The target is a bacterial protein containing a peptidase M15C domain. The binding site lies across several short helices and their connecting loops, where two methionines sit among many charged side chains. The binder is a helical minibinder of 66 residues.

Target sequence: MTMFSKSHITPSVFDRIKGLSFKDNCTVPLDTLMYLTVPHYNFDNKTEAGEIIVNTAIADAVLDIFKELFEKRYPIEHIRLIDEYMADDDMSMEANNSSAFNFRTIAGTDRLSRHATGLAIDINPLYNPYVMGNVVQPQSGRPYVDRSLDFPHKITHDDDCFKAFSRHGFSWGGDWGDRKDYQHFEIAI

Starting binder: RDDDDDDYARALIERVLAKFDARAPRLSEENQRRFLPALREFVRRLLRLRRARRASGRSGRRRFFQ

Here is the predicted structure of the unmutated complex.
Amino acid sequence: MTMFSKSHITPSVFDRIKGLSFKDNCTVPLDTLMYLTVPHYNFDNKTEAGEIIVNTAIADAVLDIFKELFEKRYPIEHIRLIDEYMADDDMSMEANNSSAFNFRTIAGTDRLSRHATGLAIDINPLYNPYVMGNVVQPQSGRPYVDRSLDFPHKITHDDDCFKAFSRHGFSWGGDWGDRKDYQHFEIAI
Amino acid sequence: RDDDDDDYARALIERVLAKFDARAPRLSEENQRRFLPALREFVRRLLRLRRARRASGRSGRRRFFQ
Repeated sequence: MTMFSKSHITPSVFDRIKGLSFKDNCTVPLDTLMYLTVPHYNFDNKTEAGEIIVNTAIADAVLDIFKELFEKRYPIEHIRLIDEYMADDDMSMEANNSSAFNFRTIAGTDRLSRHATGLAIDINPLYNPYVMGNVVQPQSGRPYVDRSLDFPHKITHDDDCFKAFSRHGFSWGGDWGDRKDYQHFEIAI
Repeated sequence: RDDDDDDYARALIERVLAKFDARAPRLSEENQRRFLPALREFVRRLLRLRRARRASGRSGRRRFFQ
């Protein structure tokens, strides 16, 4: 079984992210990013070796969160570097991939996403879509927009995922006022 | 209409394949190995979406990519 671990970005990991999540114009110093390995239970209740890149400032907190989720057998379908999806957010979300670092702006703006500095993590995005007006991302998440319905993998205030992130100082996009991002946990540091 | 969902899926597949083709000479061996399973998984999900759309008849697609 893969161990919970952290490391600075090695040359081999950099080869995977260069020109993808770590864009050619990336302004984020590479030494502020930390590569984590995090075992998790998938949707078949089998263990998988997850990989995620986060800001060094939150690496220990994120490891502790995933340790809690692992002990509870909290199902997460995939934890893969977004670079496996050519750093395409829609493809990653459509695959229900949980991820963090991707150097990008917030859609429709020139402001950097919290993901751009590795300070945000998305969990099970297919069942926990981003919703603003008629916009739903991923688009296949439309059946899960109505949170009053009973369906699996829904993040709520009673959910073990919410509790673990909340205990470590993360705020949840499901609590936002003018839009909802039910997959999204971020932290201000 | 269901055509919007098909257009979304086609555009997404075409966009991601274009990114892959442009990067292929420089992609790590690991990323190359992992990409085909990811694309296959998306296509399977698309086929399920086409079946689900028949029950709904609903249009409602929006997206913000090129």

All structures and outcomes here are computational predictions, with no experimental confirmation. Mutations are always in the binder, and the residues they contact are the target's. Each trial is compared with the working design, meaning the best so far.

Trial 1 changes leucine 46 to phenylalanine in helix 2 and phenylalanine 65 to leucine in helix 3. Neither original residue touches the target steadily. Predicted affinity is higher, and both mutations enter the working design. The replacements make no steady contact either, so the interface offers no explanation.

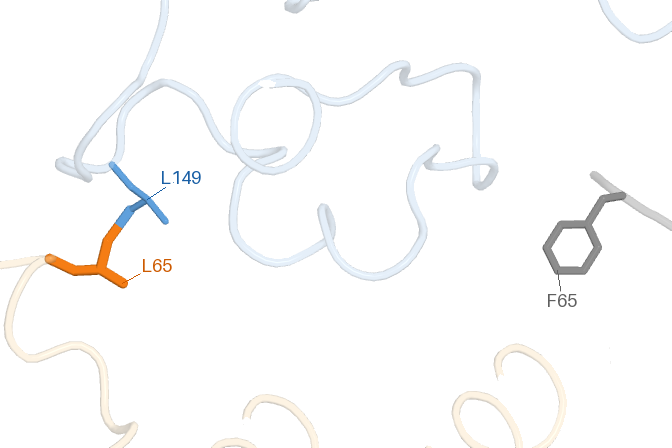
Phenylalanine 65 to leucine near target Leu149, with the old binder overlaid on the new pose (old side chain gray, new orange, target residues blue). These views use one predicted model apiece and draw its polar contacts as dashes; the text goes by what most predictions agree on, which may be fewer bonds.

Trial 2 combines lysine 19 to arginine, asparagine 31 to serine and leucine 49 to glycine. The lysine, in helix 1, rests on Met86 and forms a salt bridge with Asp88. In helix 2, the asparagine hydrogen-bonds to the Arg16 backbone and the leucine grazes Ser140. Computed binding is about the same, so nothing is kept. Arginine preserves lysine's contacts and adds a hydrogen bond to the Met86 backbone, perhaps offsetting those lost at binder positions 31 and 45.

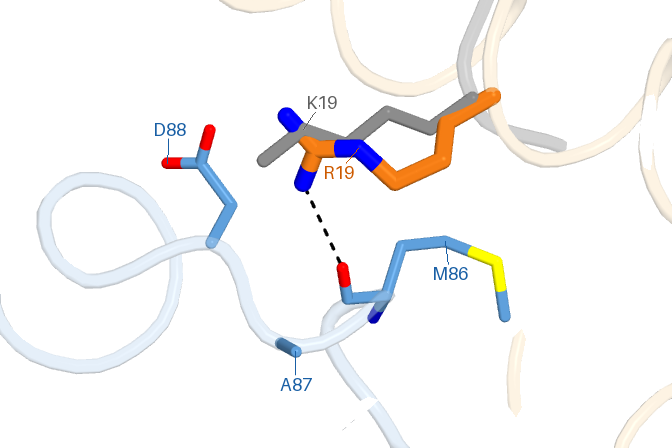
Lysine 19 to arginine, with target Met86, Ala87 and Asp88.

Trial 3 takes valine 16 to arginine and arginine 45 to tyrosine. The valine nestles against Met86, Asp88 and Met91 from helix 1, while the helix 2 arginine pairs with Glu77 and hydrogen-bonds to the backbone of Glu94 and Ala95. Predicted affinity is far lower, and the binder cannot be placed reliably. Crowding a snug spot and removing a charged anchor are both plausible causes.

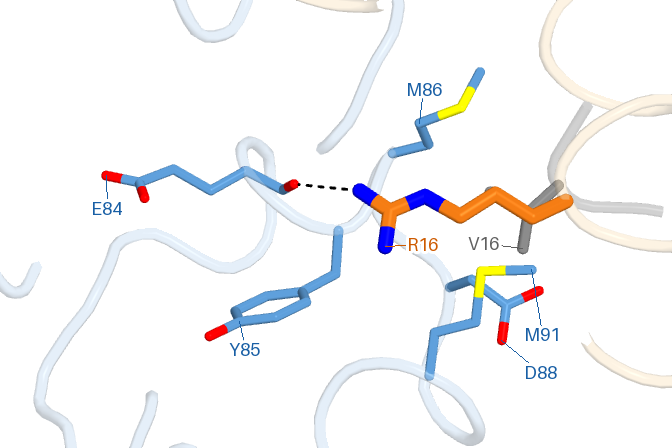
Valine 16 to arginine, with target Glu84, Tyr85, Met86, Asp88 and Met91.

In trial 4, arginine 23 to glutamine alters a helix 1 residue lying against Gly19, and asparagine 31 to arginine alters the partner of target Arg16. Computed binding goes down. Glutamine touches Met86, and the new arginine retains the backbone hydrogen bond and reaches Leu20. However, binder Ser28 and Glu30 lose their contacts, and a positive charge beside target Arg16 may be unfavorable.

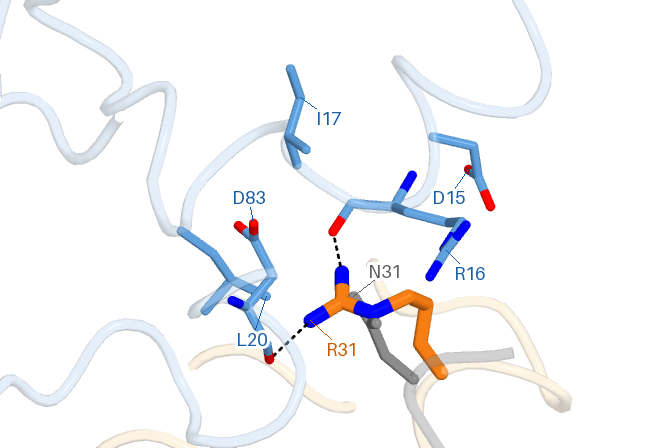
Asparagine 31 to arginine, with target Asp15, Arg16, Ile17, Leu20 and Asp83.

Trial 5 changes lysine 19 to leucine, arginine 23 to tryptophan and phenylalanine 64 to leucine. The first two contact Met86 and Asp88, and Gly19, respectively; the third, in helix 3, has no steady partner. The set is expected to reduce affinity. Leu19 and Trp23 of the binder both lie against Met86, but that packing apparently cannot replace the lost Asp88 salt bridge.

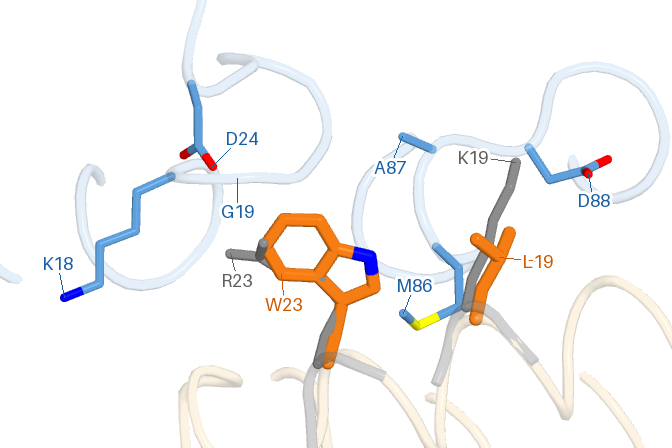
Arginine 23 to tryptophan and lysine 19 to leucine, with target Lys18, Gly19, Asp24, Met86, Ala87 and Asp88.

Trial 6 brings leucine 12 to tyrosine, leucine 27 to isoleucine and arginine 34 to tyrosine. Originally, position 12 in helix 1 covers Asp90 and Met91, position 27 in a loop touches Met86, and position 34 in helix 2 pairs with Glu51 and Glu84. Computed binding goes down sharply, and the binder shifts. Isoleucine stays on Met86. The tyrosine at 34 meets Arg80, Glu84 and Tyr85 but cannot form salt bridges, while the one at 12 trades Asp90 for Glu94 and may be too bulky.

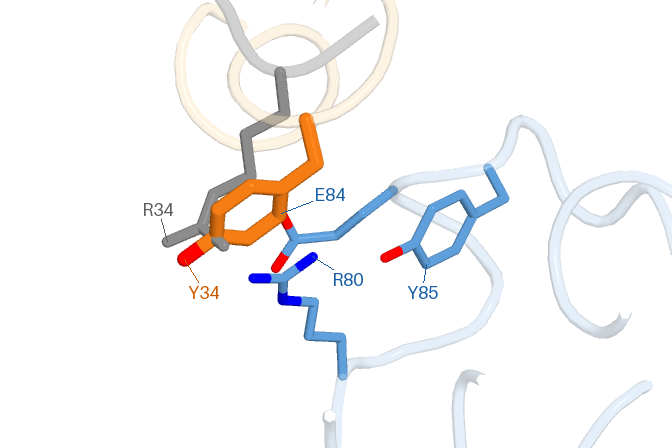
Arginine 34 to tyrosine, with target Arg80, Glu84 and Tyr85 and the old binder overlaid on the new pose.

Trial 7 groups arginine 34 to tyrosine with phenylalanine 35 to methionine and glutamate 41 to glutamine, all in helix 2. The arginine has its two glutamate partners, the phenylalanine leans on Met86, and the glutamate engages His78 and Arg80. Predicted affinity is lower, with a shifted pose. Methionine still reaches Met86, but the salt bridges from binder positions 34, 41 and 45 vanish, suggesting that charge pairing helps hold this helix in place.

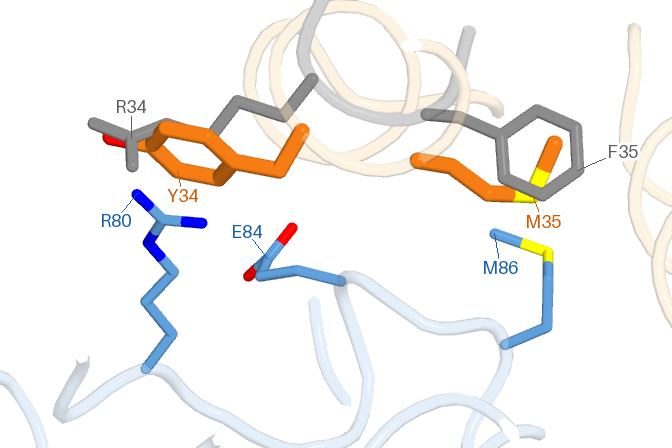
Arginine 34 to tyrosine and phenylalanine 35 to methionine, with target Arg80, Glu84 and Met86 and the old binder overlaid on the new pose.

Trial 8 changes arginine 15 to lysine, arginine 44 to glutamate and alanine 52 to leucine. Only the first has steady partners, bridging from helix 1 to Asp88 and Asp90. Predicted affinity is essentially unchanged, and the working design stands. Lysine makes both salt bridges and the other two positions stay off the target, so either positive residue seems adequate at 15.

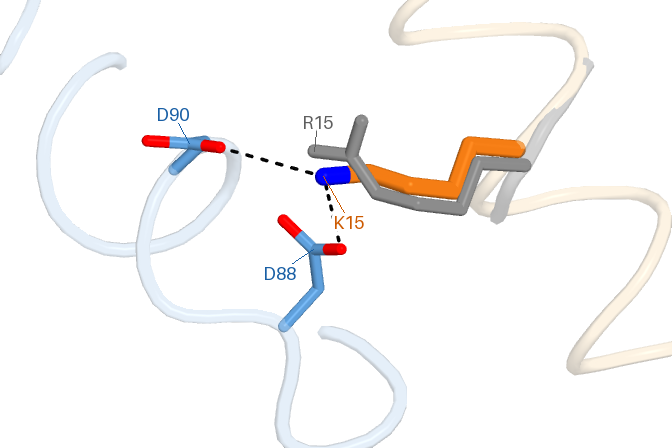
Arginine 15 to lysine, with target Asp88 and Asp90.

Trial 9 pairs aspartate 5 to tyrosine with lysine 19 to tryptophan. The aspartate, early in helix 1, hydrogen-bonds to Gln139 and pairs with Arg142; the lysine contacts Met86 and Asp88. Computed binding goes down. Tyrosine finds a hydrogen bond to Ser140 and tryptophan rests on Met86, but two salt bridges are gone, which probably outweighs those contacts.

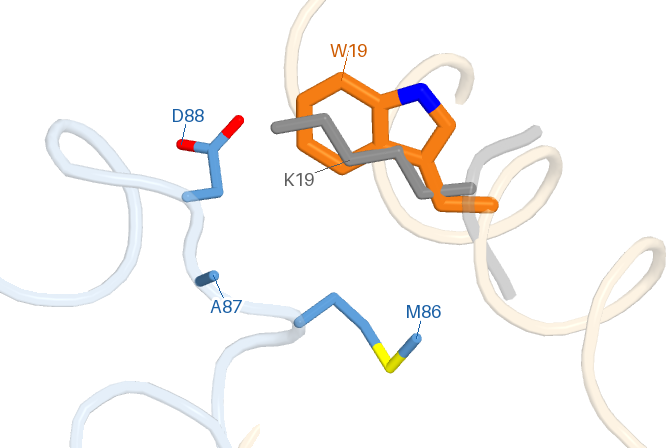
Lysine 19 to tryptophan, with target Met86, Ala87 and Asp88.

In trial 10, the mutations are leucine 12 to valine, valine 16 to lysine and phenylalanine 35 to glycine. Together, the original side chains cover Met86 and Met91. These changes are expected to reduce affinity greatly. Valine no longer reaches the target, glycine only brushes Met86, and the binder moves, losing its hold on Gln139, Arg142 and Glu94 through positions 5 and 8. Lysine gains salt bridges to Asp88 and Asp90, but these seem a poor substitute for hydrophobic packing.

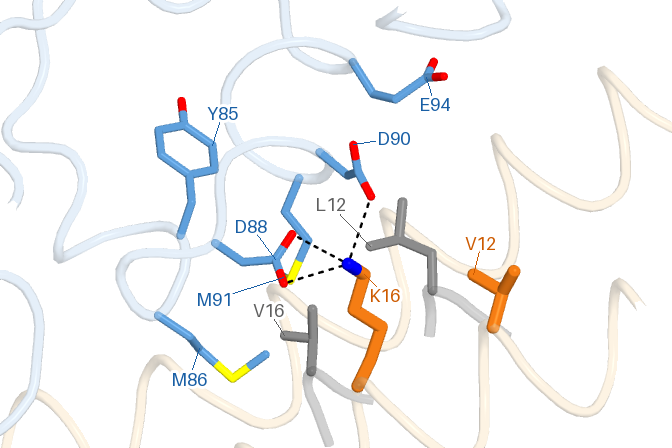
Valine 16 to lysine and leucine 12 to valine, with target Tyr85, Met86, Asp88, Asp90, Met91 and Glu94.

Trial 11 changes tyrosine 8 to threonine, asparagine 31 to tyrosine and arginine 34 to lysine. The helix 1 tyrosine hydrogen-bonds to Glu94 and lies against Gln139, the asparagine holds target Arg16, and the arginine pairs with Glu51 and Glu84. Predicted affinity is much lower, with no dependable binding position. Threonine is probably too short to do tyrosine's job, though any of the three could be responsible.

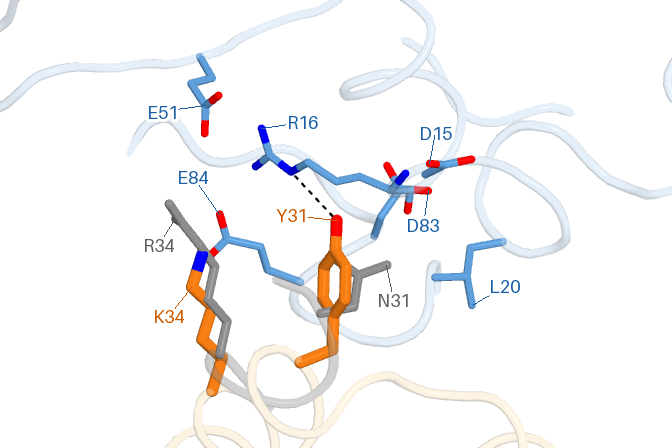
Asparagine 31 to tyrosine and arginine 34 to lysine, with target Asp15, Arg16, Leu20, Glu51, Asp83 and Glu84.

Trial 12 takes leucine 12 to glycine, valine 16 to tyrosine and glutamate 30 to tryptophan. The first two share Met91, and the glutamate touches target Arg16 from helix 2. Computed binding goes down steeply, and the placement is too uncertain to read contacts from. Glycine likely leaves a gap over Met91, while tyrosine may overfill the space beside it.

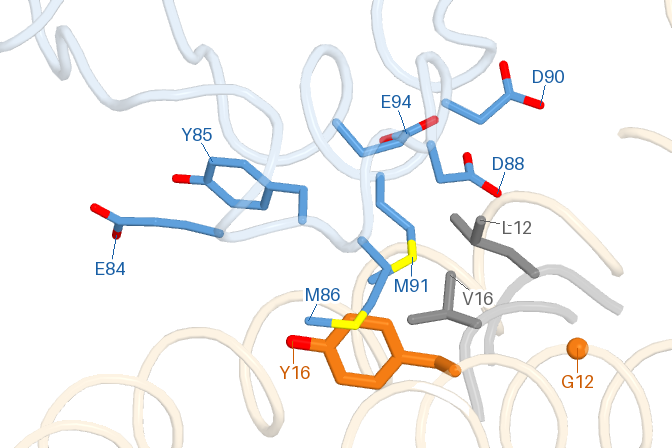
Valine 16 to tyrosine and leucine 12 to glycine, with target Glu84, Tyr85, Met86, Asp88, Asp90, Met91 and Glu94.

Trial 13 combines arginine 15 to lysine, proline 25 to glycine and leucine 49 to glutamine. The arginine bridges Asp88 and Asp90, the helix 1 proline has no steady partner, and the leucine skims Ser140. The combination is expected to enhance affinity, and all three join the working design. Lysine keeps both bridges, glycine stays off the target, and glutamine hydrogen-bonds to Ser140. That new bond is a plausible source of the gain, although it is not tested alone.

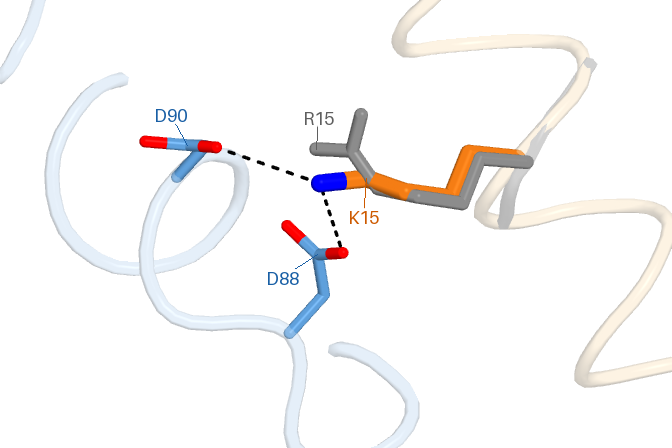
Arginine 15 to lysine, beside target Asp88 and Asp90.

Trial 14 changes arginine 1 to tyrosine, phenylalanine 20 to tyrosine and phenylalanine 35 to methionine. The terminal arginine only just reaches Arg142, and the phenylalanines meet Met86 from helices 1 and 2. Predicted affinity is lower. Position 1 loses its faint contact, but both other replacements still touch Met86, so the contacts explain little. Phenylalanine may simply fit better around this methionine.

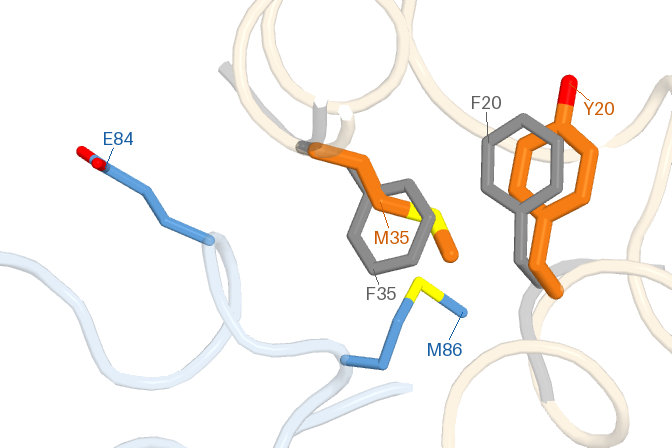
Phenylalanine 35 to methionine and phenylalanine 20 to tyrosine, with target Glu84 and Met86.

Trial 15 brings leucine 12 to histidine, phenylalanine 42 to tyrosine and arginine 45 to methionine. The leucine covers Asp90 and Met91, the helix 2 phenylalanine sits on Met91 and Glu94, and the arginine contacts Glu77, Glu94 and Leu126. Computed binding goes down by a wide margin, and the pose changes. Tyrosine hydrogen-bonds to the Met91 backbone, but histidine keeps only Asp90 and methionine has no steady partner. Those losses likely dominate.

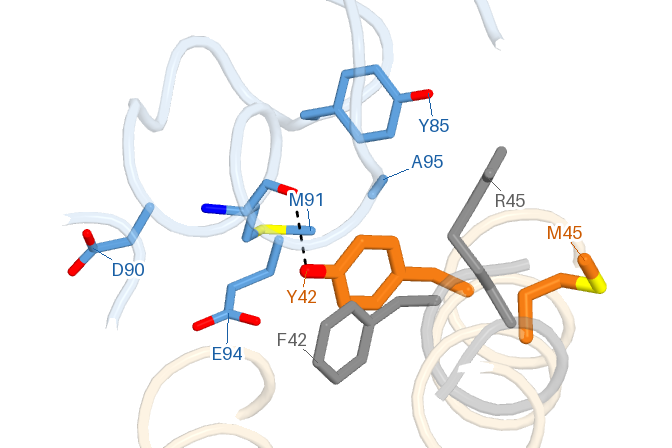
Phenylalanine 42 to tyrosine and arginine 45 to methionine, with target Tyr85, Asp90, Met91, Glu94 and Ala95 and the old binder overlaid on the new pose.

Trial 16 changes isoleucine 13 to valine, proline 37 to arginine and phenylalanine 42 to leucine. Only the phenylalanine has steady contacts, with Met91 and Glu94. Predicted affinity is higher, and all three are kept. Valine stays off the target, arginine pairs with Glu84 despite nearby Arg80, and leucine preserves the old packing. Binder Phe35 now reaches Met91 too, though positions 28, 30 and 31 lose contacts. The new salt bridge, closer packing or removing a proline from helix 2 could each contribute.

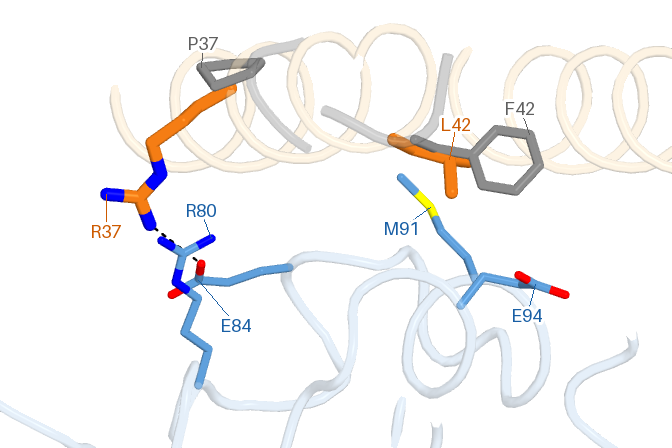
Phenylalanine 42 to leucine and proline 37 to arginine, with target Arg80, Glu84, Met91 and Glu94.

The best design carries the mutations from trials 1, 13 and 16. Its modelled interface is confident, and its predicted affinity is far higher than at the start.

Final binder: RDDDDDDYARALVEKVLAKFDARAGRLSEENQRRFLRALRELVRRFLRQRRARRASGRSGRRRFLQ

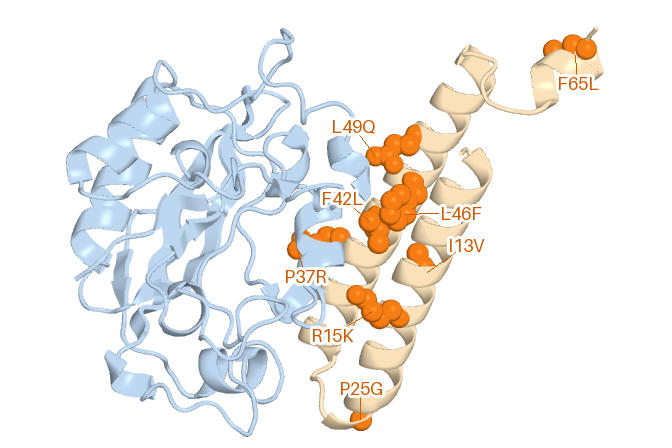
The final complex, with the target pale blue, the binder pale orange and side chains that differ from the start as orange spheres.

The predictions favor a fitted hydrophobic cover over target Met86 and Met91, supplied by binder Leu12, Val16, Phe20, Leu27, Phe35, Leu39 and Leu42. Around it, they favor complementary charges: positive binder residues at 15 and 19 for Asp88 and Asp90, arginines at 34 and 37 near Glu84, and arginine at 45 for Glu77. Acidic residues at 5 and 41 answer the target's Arg142 and Arg80, while binder Tyr8 and Gln49 hydrogen-bond to Glu94 and Ser140.

Since the mutations come in groups, single-position preferences remain inferences. Still, every trial that alters binder position 12, 16 or 45 has far lower predicted affinity. The models argue against shrinking or overfilling the hydrophobic center, making it polar, or trading the surrounding salt bridges for uncharged bulk.